# Reading mutations at an antibody interface

The target is a bacterial cyclic-phosphate processing Receiver domain-containing protein: MKVYLDDERPTPKGWHRVYWPEEAIALLQQGTVTEISLDHDLGDDAHGTGYDVVLWIEEAVATQDFQPPVIRVHSANSSARQKMESGISNIKRLSTLG

The starting binder is an antibody Fv: VH: EVQLQESGPSLVKPSQTLSLTCSVTGDFTFFGIISWIRKFPGNKLEYMGYIRLLGLIVYHPSLKSRISITRDTSKNQHYLQLSSVTTEDTATYYCANRNASYWGEGTLVTVSA VL: DIVLTQSPATLSVTPGDSVSLSCRASQSILNALHWYQQKSHESPRLLIKYAKTLKSGIPSRFSGSGSGTDFTLSINSVETEDFGMYFCQQDQNDPYTFGGGTKLEIK

Backbone model:
């Protein structure tokens, strides 16, 4: 399953849309997600951002031997994108060590 | 709308453990990472830390082994414990979401003999 | 730790004046700089996220600019409700840090 986390953009063909971090995390926990594409800003910062998904994946890989999907970022926010991409690099490093 | 409310004792003796609760209420079915921030006399703010969704703690290095952050998701409550307090830990303590876009009302904790 | 240096420490103005508050980071934080207002006996309020994005509900007289290490909060035509403390905060690197604040007070 390819998962698309975004609150506004049209869903790409062949992708499953979710709107909030907890929805994305629930699907990741099922083990059926092969690829995920993340926006950062989801319209309500108290409900979380795409970075919260990256943080969950990193922690799951580090502490629970989680097998991460292919992770992409489609946010236009430059510092948020850099933080998310830095987290993705760390996820790749942690998953190749284990 | 999410609401955050700190509670706990307003007075703690030196060398004791400061213990605070953050209650999260609102119309969310999911609440993200809750963080703790304190404001010292003199308007200095310190981001104390947070607990990640699976249990790892991110904290300010100055708080090393004195800080404990835990949660009970069934009660929508988060907990701060700060051990071995001194008068320098006197501050207003806030809980907030991780990106600090929402803050609780804050609770003043005075450390005094 | 990334140190945020705010200047001036105090800014005394008359309502209607336009002002700028400075925040300088000890190393580049890209645009991961956020501005908060705190009035007496209140919790901090987020004004601007990511250097220049105004939070919903914040008056348009507030604006932000800058990137990298040098950031500015501007208030066009200060109103009486704007007096209080202003803090910058960075979340590019752990630990997240705050500046020392600028007090905006009536002249």
């Amino acid at each position: 399953m390819k998962v698309y986390l975004d609150d506004e953009r049209p869903t790409p063909k062949g992708w499953h849309r979710v709107y909030w971090p907890e929805e994305a995390i629930a699907l990741l926990q099922q083990g059926t997600v092969t690829e995920i594409s993340l926006d950062h800003d989801l319209g309500d910062d108290a409900h979380g951002t795409g970075y919260d998904v990256v943080l969950w994946i990193e922690e799951a890989v580090a502490t629970q031997d989680f097998q991460p999907p292919v992770i992409r970022v489609h946010s236009a926010n430059s510092s948020a994108r850099q933080k998310m991409e830095s987290g993705i690099s760390n996820i790749k490093r942690l998953s190749t060590l284990g | 709308e999410v609401q955050l409310q700190e509670s706990g004792p307003s007075l703690v003796k030196p060398s004791q453990t400061l213990s605070l609760t953050c209650s999260v209420t609102g119309d969310f079915t999911f609440f993200g990472i809750i963080s703790w921030i304190r404001k010292f006399p003199g308007n200095k703010l310190e981001y104390m830390g947070y607990i990640r969704l699976l249990g790892l703690i991110v904290y300010h290095p100055s708080l090393k082994s004195r800080i404990s952050i835990t949660r009970d998701t069934s009660k929508n409550q988060h907990y701060l414990q700060l051990s071995s307090v001194t008068t320098e830990d006197t501050a207003t303590y806030y809980c907030a979401n991780r990106n600090a876009s929402y803050w609780g009302e804050g609770t003043l904790v005075t450390v005094s003999a | 730790d990334i140190v945020l240096t705010q200047s001036p420490a105090t800014l005394s103005v008359t309502p209607g004046d336009s002002v700028s508050l400075s925040c300088r980071a000890s190393q580049s934080i890209l645009n991961a700089l956020h501005w908060y207002q705190q009035k007496s006996h209140e919790s901090p309020r987020l004004l601007i996220k990511y250097a220049k994005t105004l939070k919903s509900g914040i008056p348009s007289r507030f604006s932000g600019s800058g990137s990298g290490t040098d950031f500015t909060l501007s208030i066009n035509s200060v109103e009486t409700e704007d007096f209080g403390m202003y803090f910058c905060q960075q979340d590019q690197n752990d630990p997240y840090t705050f500046g020392g604040g600028t007090k905006l007070e009536i002249k």

The heavy chain meets a target helix that mixes hydrophobic Leu55 and Trp56 with acidic Asp52 and Glu59. The light chain faces a polar stretch from target Asn77 to Lys83, and both chains reach target Asp45.

Binder residues are marked heavy or light, and numbering runs sequentially along each chain. Every structure and effect on binding here is a computational prediction, not a measurement. Each mutant is compared with the parent sequence, the best design so far.

## Mutant 1

Changing heavy Ile33 to Asn and heavy Leu54 to Met gives a large predicted loss. In the parent sequence, heavy Leu54 rests against target Trp56, Glu59 and Ala60, while heavy Ile33 grazes target Asp52 and Leu55. The mutant cannot be placed reliably on the target, so contacts cannot tell us which mutation is responsible.

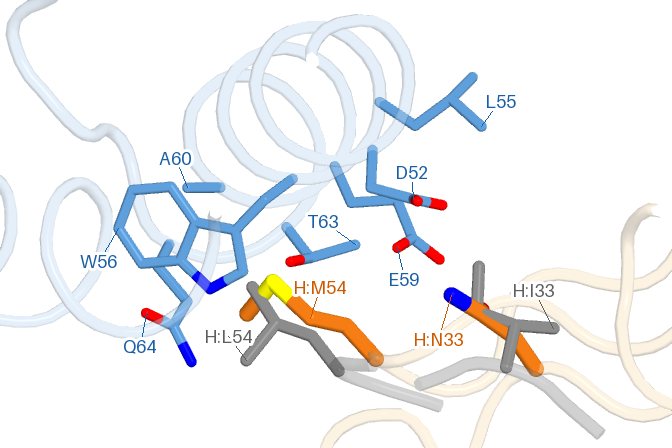
Heavy Leu54 to Met and Ile33 to Asn near target Asp52, Trp56 and Glu59, with old side chains gray, new ones orange and target residues blue. In every panel, a dashed line is a polar contact in that particular model; the text counts only contacts that most of the models share.

## Mutant 2

Light Ala32 to Gly and light Lys52 to Ser bring a predicted gain, and both enter the parent sequence. Light position 32 still only brushes target Ser79, and light 52 has no lasting contact either way. Nearby, however, light Asn31 gains a hydrogen bond to target Ser78, and light Gln92 to the target Ser79 backbone. The benefit may be indirect, through how the loops settle.

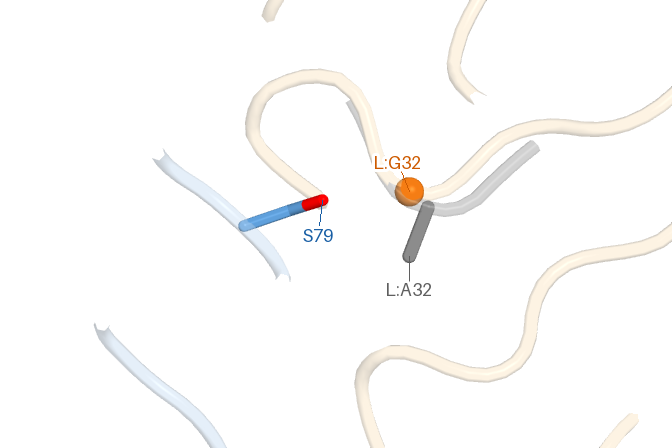
Light Ala32 to Gly beside target Ser79.

## Mutant 3

With heavy Phe31 to Met and heavy Arg52 to Val, the predicted loss is large. Heavy Arg52 lay along target Leu55 and Glu59, hydrogen-bonding to the former's backbone and forming a salt bridge with target Glu58. The short valine scarcely reaches target Glu59. That retreat probably outweighs the new packing of heavy Met31 against target His47.

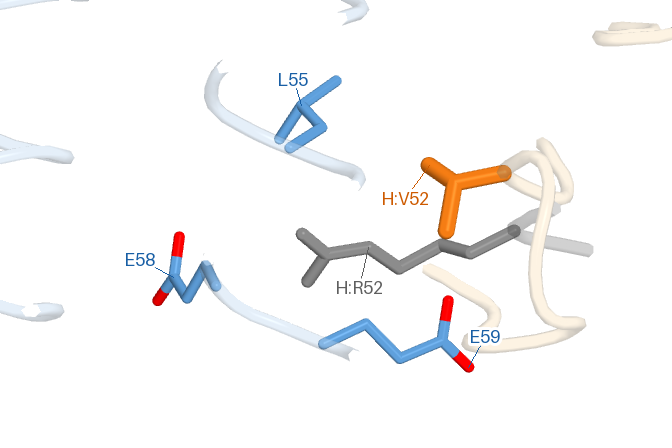
Heavy Arg52 to Val beside target Leu55, Glu58 and Glu59.

## Mutant 4

Light Leu30 to Thr and light Gln92 to Glu produce a predicted loss. The smaller threonine gives up packing against target Ser79 and Gln82. Light Glu92 forms a salt bridge with target Lys83 but drops glutamine's hydrogen bonds to target Gln82 and the Ser79 backbone. A new charge pair apparently need not repay the contacts it displaces.

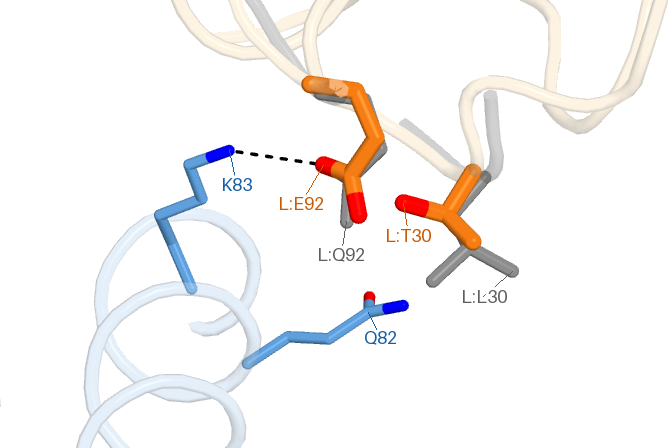
Light Gln92 to Glu and Leu30 to Thr near target Gln82 and Lys83, with the old binder overlaid on the new pose.

## Mutant 5

Heavy Leu53 to Phe and light Asn31 to Asp yield a predicted gain and are carried forward. The phenyl ring keeps leucine's contact with target Trp56 and extends to target Asp52. Light Asp31 retains the hydrogen bonds to target Asn77, Ser78 and Ser79 and now also packs against that asparagine. A carboxylate is a strong acceptor, which may suit these amide and hydroxyl donors, though either mutation could drive the gain. Light Gly32 also gains a backbone hydrogen bond to target Ser79.

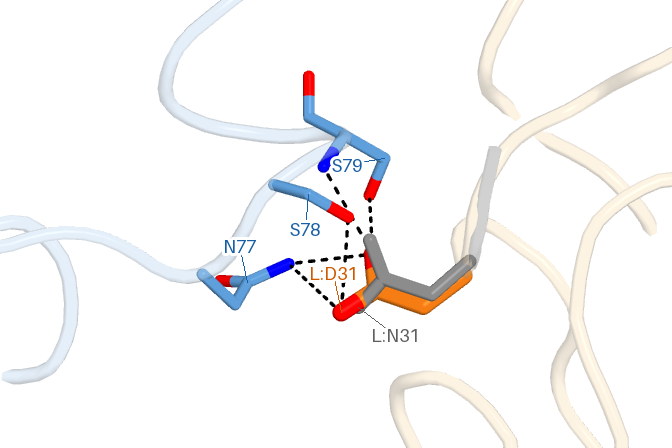
Light Asn31 to Asp beside target Asn77, Ser78 and Ser79.

## Mutant 6

Combining heavy Phe53 to Leu, heavy Leu54 to Val, light Leu30 to Ile and light Asp31 to Asn leads to a large predicted loss. This undoes the previous mutations and adds side chains that branch close to the backbone. Heavy Leu53 loses target Asp52, heavy Val54 loses target Ala60, and heavy Gly55 no longer bonds to target Glu59. Light Ile30 adds contact with target Ser78, evidently too little to compensate.

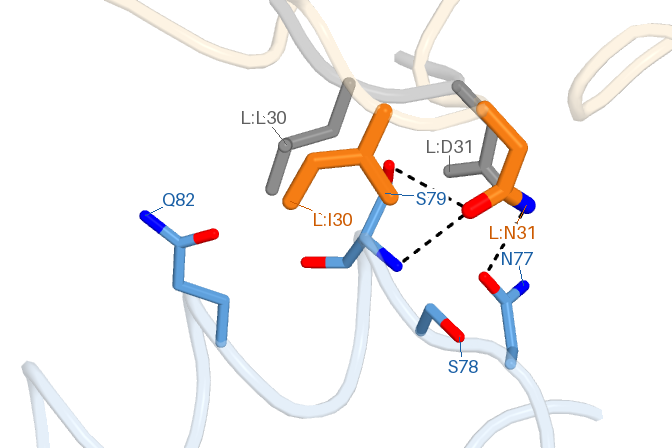
Light Asp31 to Asn and Leu30 to Ile near target Asn77, Ser78, Ser79 and Gln82.

## Mutant 7

Light Asp31 to Gly with light Asp91 to Glu comes out as a predicted loss. Glycine has no side chain to accept hydrogen bonds from target Asn77, Ser78 and Ser79, and neighboring light Leu30 loses its packing too. Light Glu91 preserves the backbone bond to target Lys83, making the glycine the likelier cause.

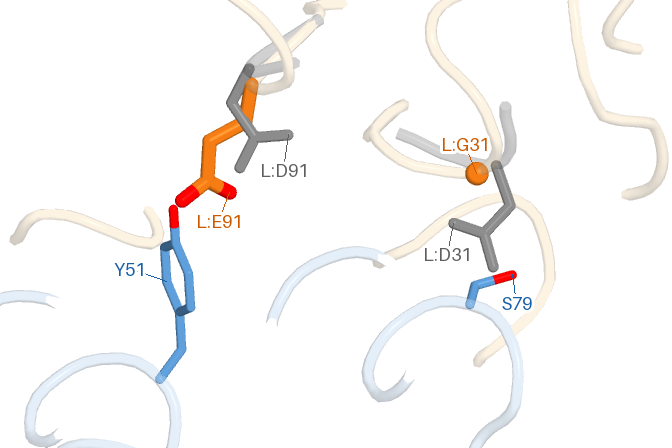
Light Asp31 to Gly and Asp91 to Glu near target Tyr51 and Ser79, with the old binder overlaid on the new pose.

## Mutant 8

Heavy Phe53 to Tyr, Arg98 to Lys, Asn99 to Asp and Tyr102 to Asn together give a predicted loss. Heavy Tyr53 keeps the old ring's contacts, so suspicion falls on CDR-H3. There, heavy Lys98 conserves the charge but loses packing against target Tyr51 and the salt bridge with target Asp52. Heavy Asp99 drops the bond to the target Asp45 backbone, and heavy Asn102 only skims target Ala46.

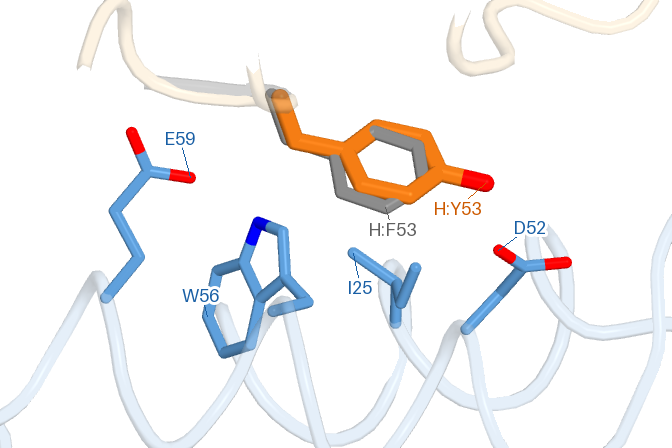
Heavy Phe53 to Tyr near target Asp52, Trp56 and Glu59.

## Mutant 9

For heavy Arg52 to Asn, heavy Leu54 to Phe, light Ile29 to Val and light Asp31 to Glu, the result is a predicted loss. Heavy Phe54 adds packing against target Trp56 and Gln64, but heavy Asn52 lets go of target Leu55 and Glu58. Light Glu31 keeps its charge yet loses target Asn77, suggesting that length matters there. Light Val29 stays peripheral. A mixed set like this can conceal a useful mutation.

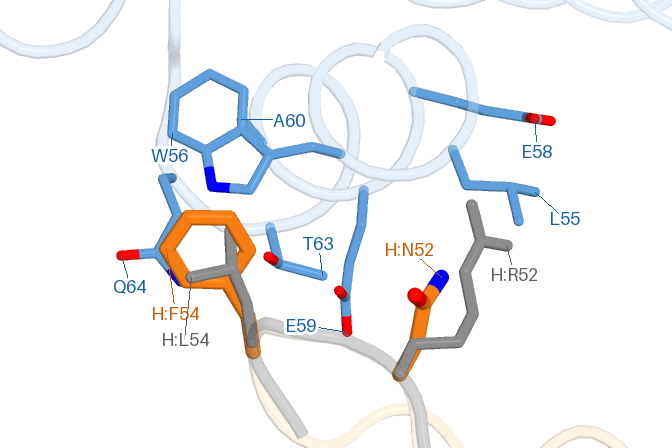
Heavy Leu54 to Phe and Arg52 to Asn near target Leu55, Trp56, Glu58 and Gln64.

## Mutant 10

Mutating heavy Thr29 to Ala and light Asp31 to Tyr causes a predicted loss. Heavy Thr29 had little contact to surrender. Light Tyr31 leans on target Ser79 and Gln82 in place of aspartate's hydrogen-bond network, and bulk seems a poor substitute at this polar patch.

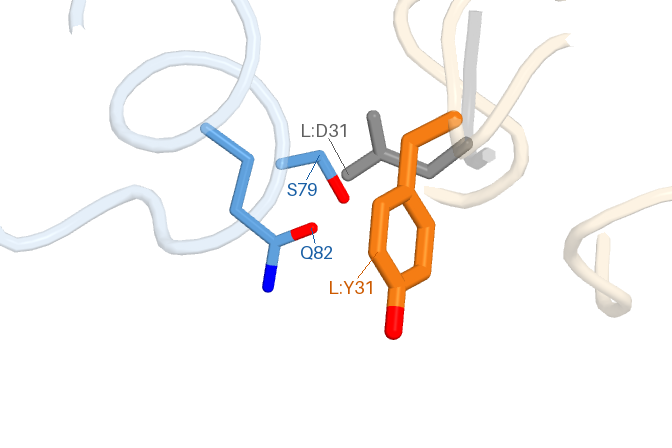
Light Asp31 to Tyr near target Ser79 and Gln82, with the old binder overlaid on the new pose.

## Mutant 11

Heavy Phe30 to Leu, heavy Gly55 to Ser, heavy Arg98 to Thr and light Tyr50 to Gln add up to a large predicted loss. Heavy Thr98 lacks arginine's packing against target Tyr51 and Leu55 and its salt bridge with target Asp52. Heavy Leu30 loses target Glu22 and His47, while light Gln50 loses target His40 despite bonding to target Asn77. Heavy Ser55 keeps its backbone bond, so shrinking the large side chains is the more plausible problem.

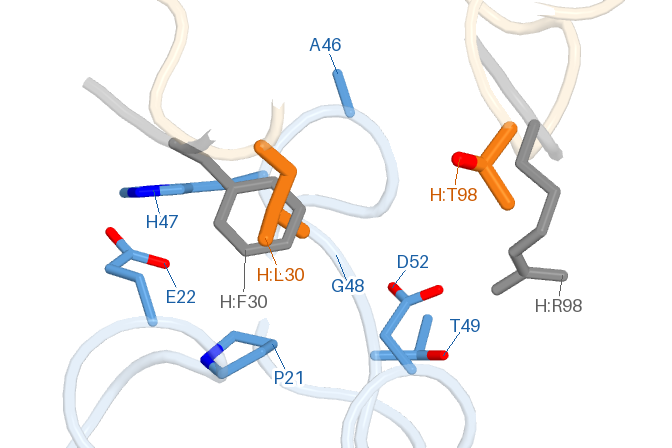
Heavy Phe30 to Leu and Arg98 to Thr near target Pro21, Glu22, His47 and Asp52.

## Mutant 12

Heavy Arg52 to Leu, heavy Leu54 to Phe, heavy Asn99 to Glu and light Gln92 to Leu deliver a predicted gain, and all join the parent sequence. Heavy Leu52 gives up arginine's polar bonds but, unlike valine or asparagine, still covers target Leu55. Heavy Phe54 spreads across target Trp56, Glu59, Ala60 and Gln64. Light Leu92 lies against target Ser79, Gln82 and Lys83, and light Asp91 gains a salt bridge to that lysine.

Broader packing plausibly explains the gain. Heavy Glu99 sits near the like charges of target Asp45 and Asp52 and may simply be a passenger.

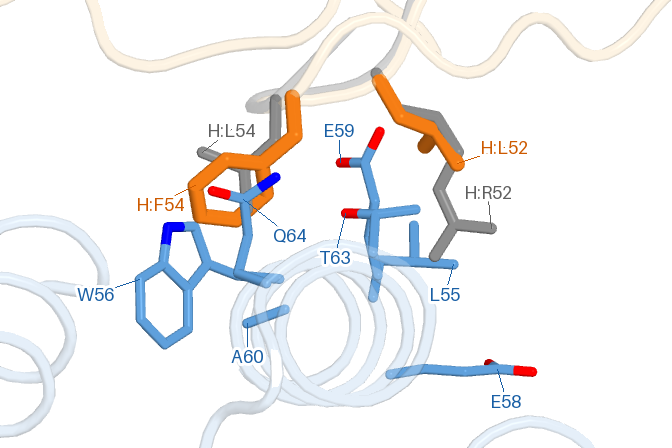
Heavy Leu54 to Phe and Arg52 to Leu near target Leu55, Trp56, Glu59 and Gln64.

## Mutant 13

Pairing heavy Phe54 to Tyr with light Asp31 to Ile results in a predicted loss. The tyrosine reproduces phenylalanine's contacts. Isoleucine's side chain cannot hydrogen-bond and hardly engages target Asn77, Ser78 or Ser79, which probably accounts for the outcome.

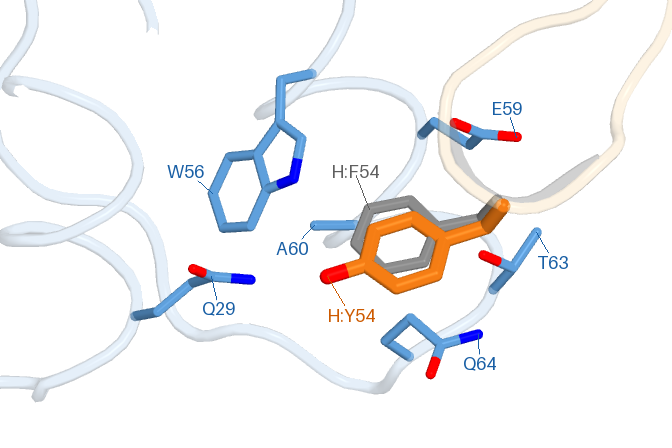
Heavy Phe54 to Tyr near target Trp56, Glu59, Ala60 and Gln64.

## Mutant 14

Heavy Gly55 to Asn and light Tyr96 to Gln leave predicted binding essentially unchanged, and the parent sequence stays. Heavy position 55 bonds to target Glu59 through its backbone, which asparagine also supplies. Light Tyr96 only grazed target Tyr51 and Lys83, so little seems to be at stake.

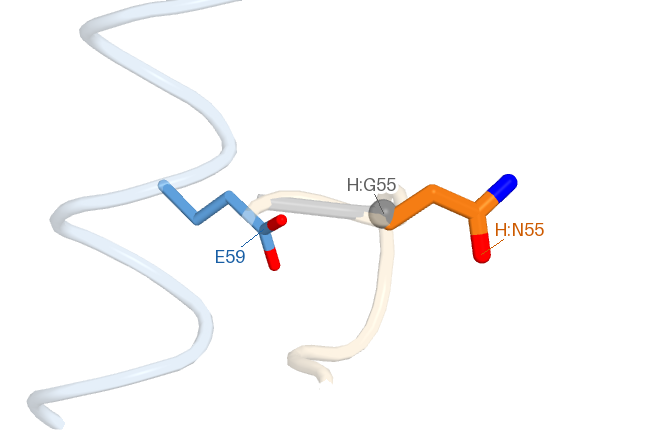
Heavy Gly55 to Asn beside target Glu59.

## Mutant 15

From heavy Thr29 to Gln, heavy Phe30 to Val, light Gly32 to Ser and light Tyr50 to Asn comes a predicted loss. Neither new heavy residue holds a contact, whereas heavy Phe30 rested on target Ala46. Light Asn50 forfeits the ring's packing against target His40 and Asn77, and light Ser32 loses the backbone bond to target Ser79. Light Asp31 also loses target Asn77, suggesting that it depends on its neighbors.

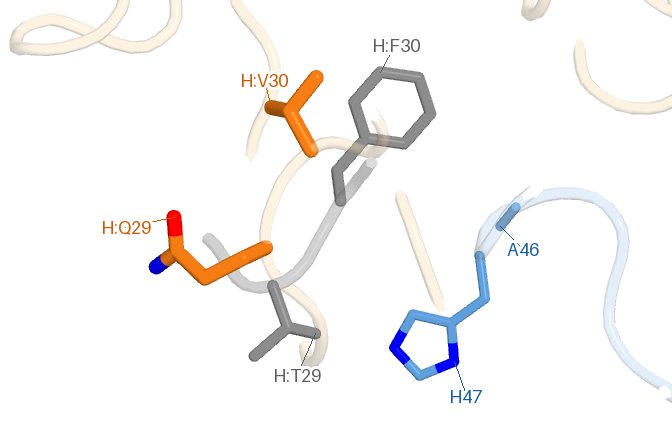
Heavy Phe30 to Val and Thr29 to Gln near target Ala46 and His47.

## Mutant 16

Heavy Phe31 to Trp, heavy Ile33 to Trp, heavy Glu99 to His and light Asp31 to Asn register a predicted loss. The heavy contacts do not explain it: heavy Trp31 makes no steady contact, heavy Trp33 packs against target Asp52, and heavy His99 replaces repulsion with a hydrogen bond to that aspartate. Light Asn31 keeps most hydrogen bonds but loses packing against target Asn77 and Ser78 and the bond to the latter's backbone, a possible cause.

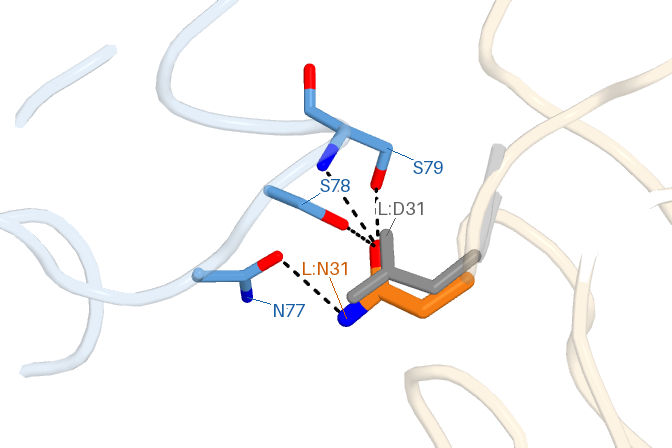
Light Asp31 to Asn beside target Asn77, Ser78 and Ser79.

## Mutant 17

Returning heavy Leu52 to Arg and heavy Phe53 to Leu gives a predicted loss. Arginine recovers its salt bridge with target Glu58 and its bond to the target Leu55 backbone, while heavy Leu53 keeps the same partners as phenylalanine. The contacts leave this result unexplained.

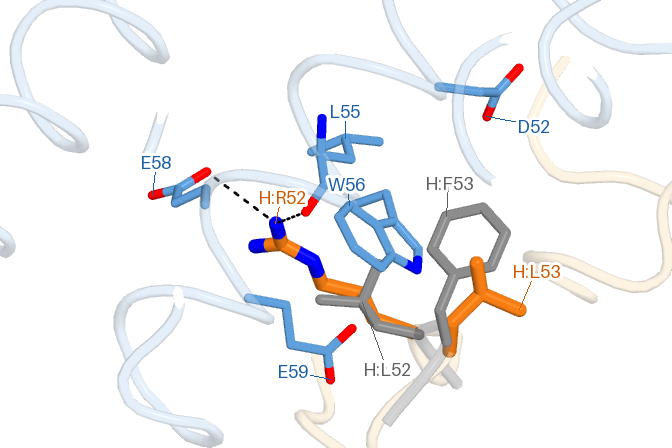
Heavy Phe53 to Leu and Leu52 to Arg near target Leu55, Trp56, Glu58 and Glu59.

## What this target wants from a binder

Mutant 12, which inherits the mutations of mutants 2 and 5, is the best design overall, with a confidently modelled interface and a large predicted gain over the start.

Its sequence is: VH: EVQLQESGPSLVKPSQTLSLTCSVTGDFTFFGIISWIRKFPGNKLEYMGYILFFGLIVYHPSLKSRISITRDTSKNQHYLQLSSVTTEDTATYYCANREASYWGEGTLVTVSA VL: DIVLTQSPATLSVTPGDSVSLSCRASQSILDGLHWYQQKSHESPRLLIKYASTLKSGIPSRFSGSGSGTDFTLSINSVETEDFGMYFCQQDLNDPYTFGGGTKLEIK

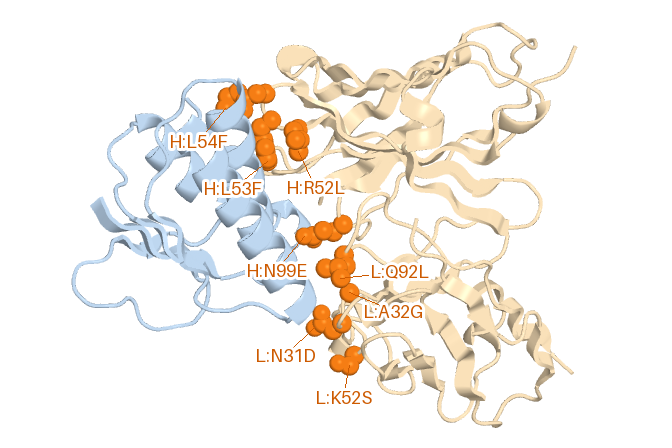
The final complex, with the target pale blue, the binder pale orange and side chains that differ from the start as orange spheres.

Because mutations always came in groups, preferences at single positions are inferences. Against target Leu55, Trp56 and Glu59, the predictions favor broad hydrophobic packing: leucine at heavy 52 and phenylalanine at heavy 53 and 54, with the backbone of heavy 53 to 56 hydrogen-bonding to target Glu59. They also favor arginine at heavy 98, which both packs against target Tyr51 and pairs with target Asp52.

At target Asn77 to Ser79, the predictions favor a short, charged acceptor, light Asp31. Every mutant replacing it shows a predicted loss, even with asparagine or glutamate. Its preferred surroundings are glycine at light 32, an aromatic ring at light 50, leucines at light 30 and 92, and aspartate at light 91 facing target Lys83.

The predictions argue against shortening heavy Arg98, removing the ring of light Tyr50, or choosing a residue at heavy 52 that misses target Leu55. They also discourage sacrificing close packing merely to add a salt bridge.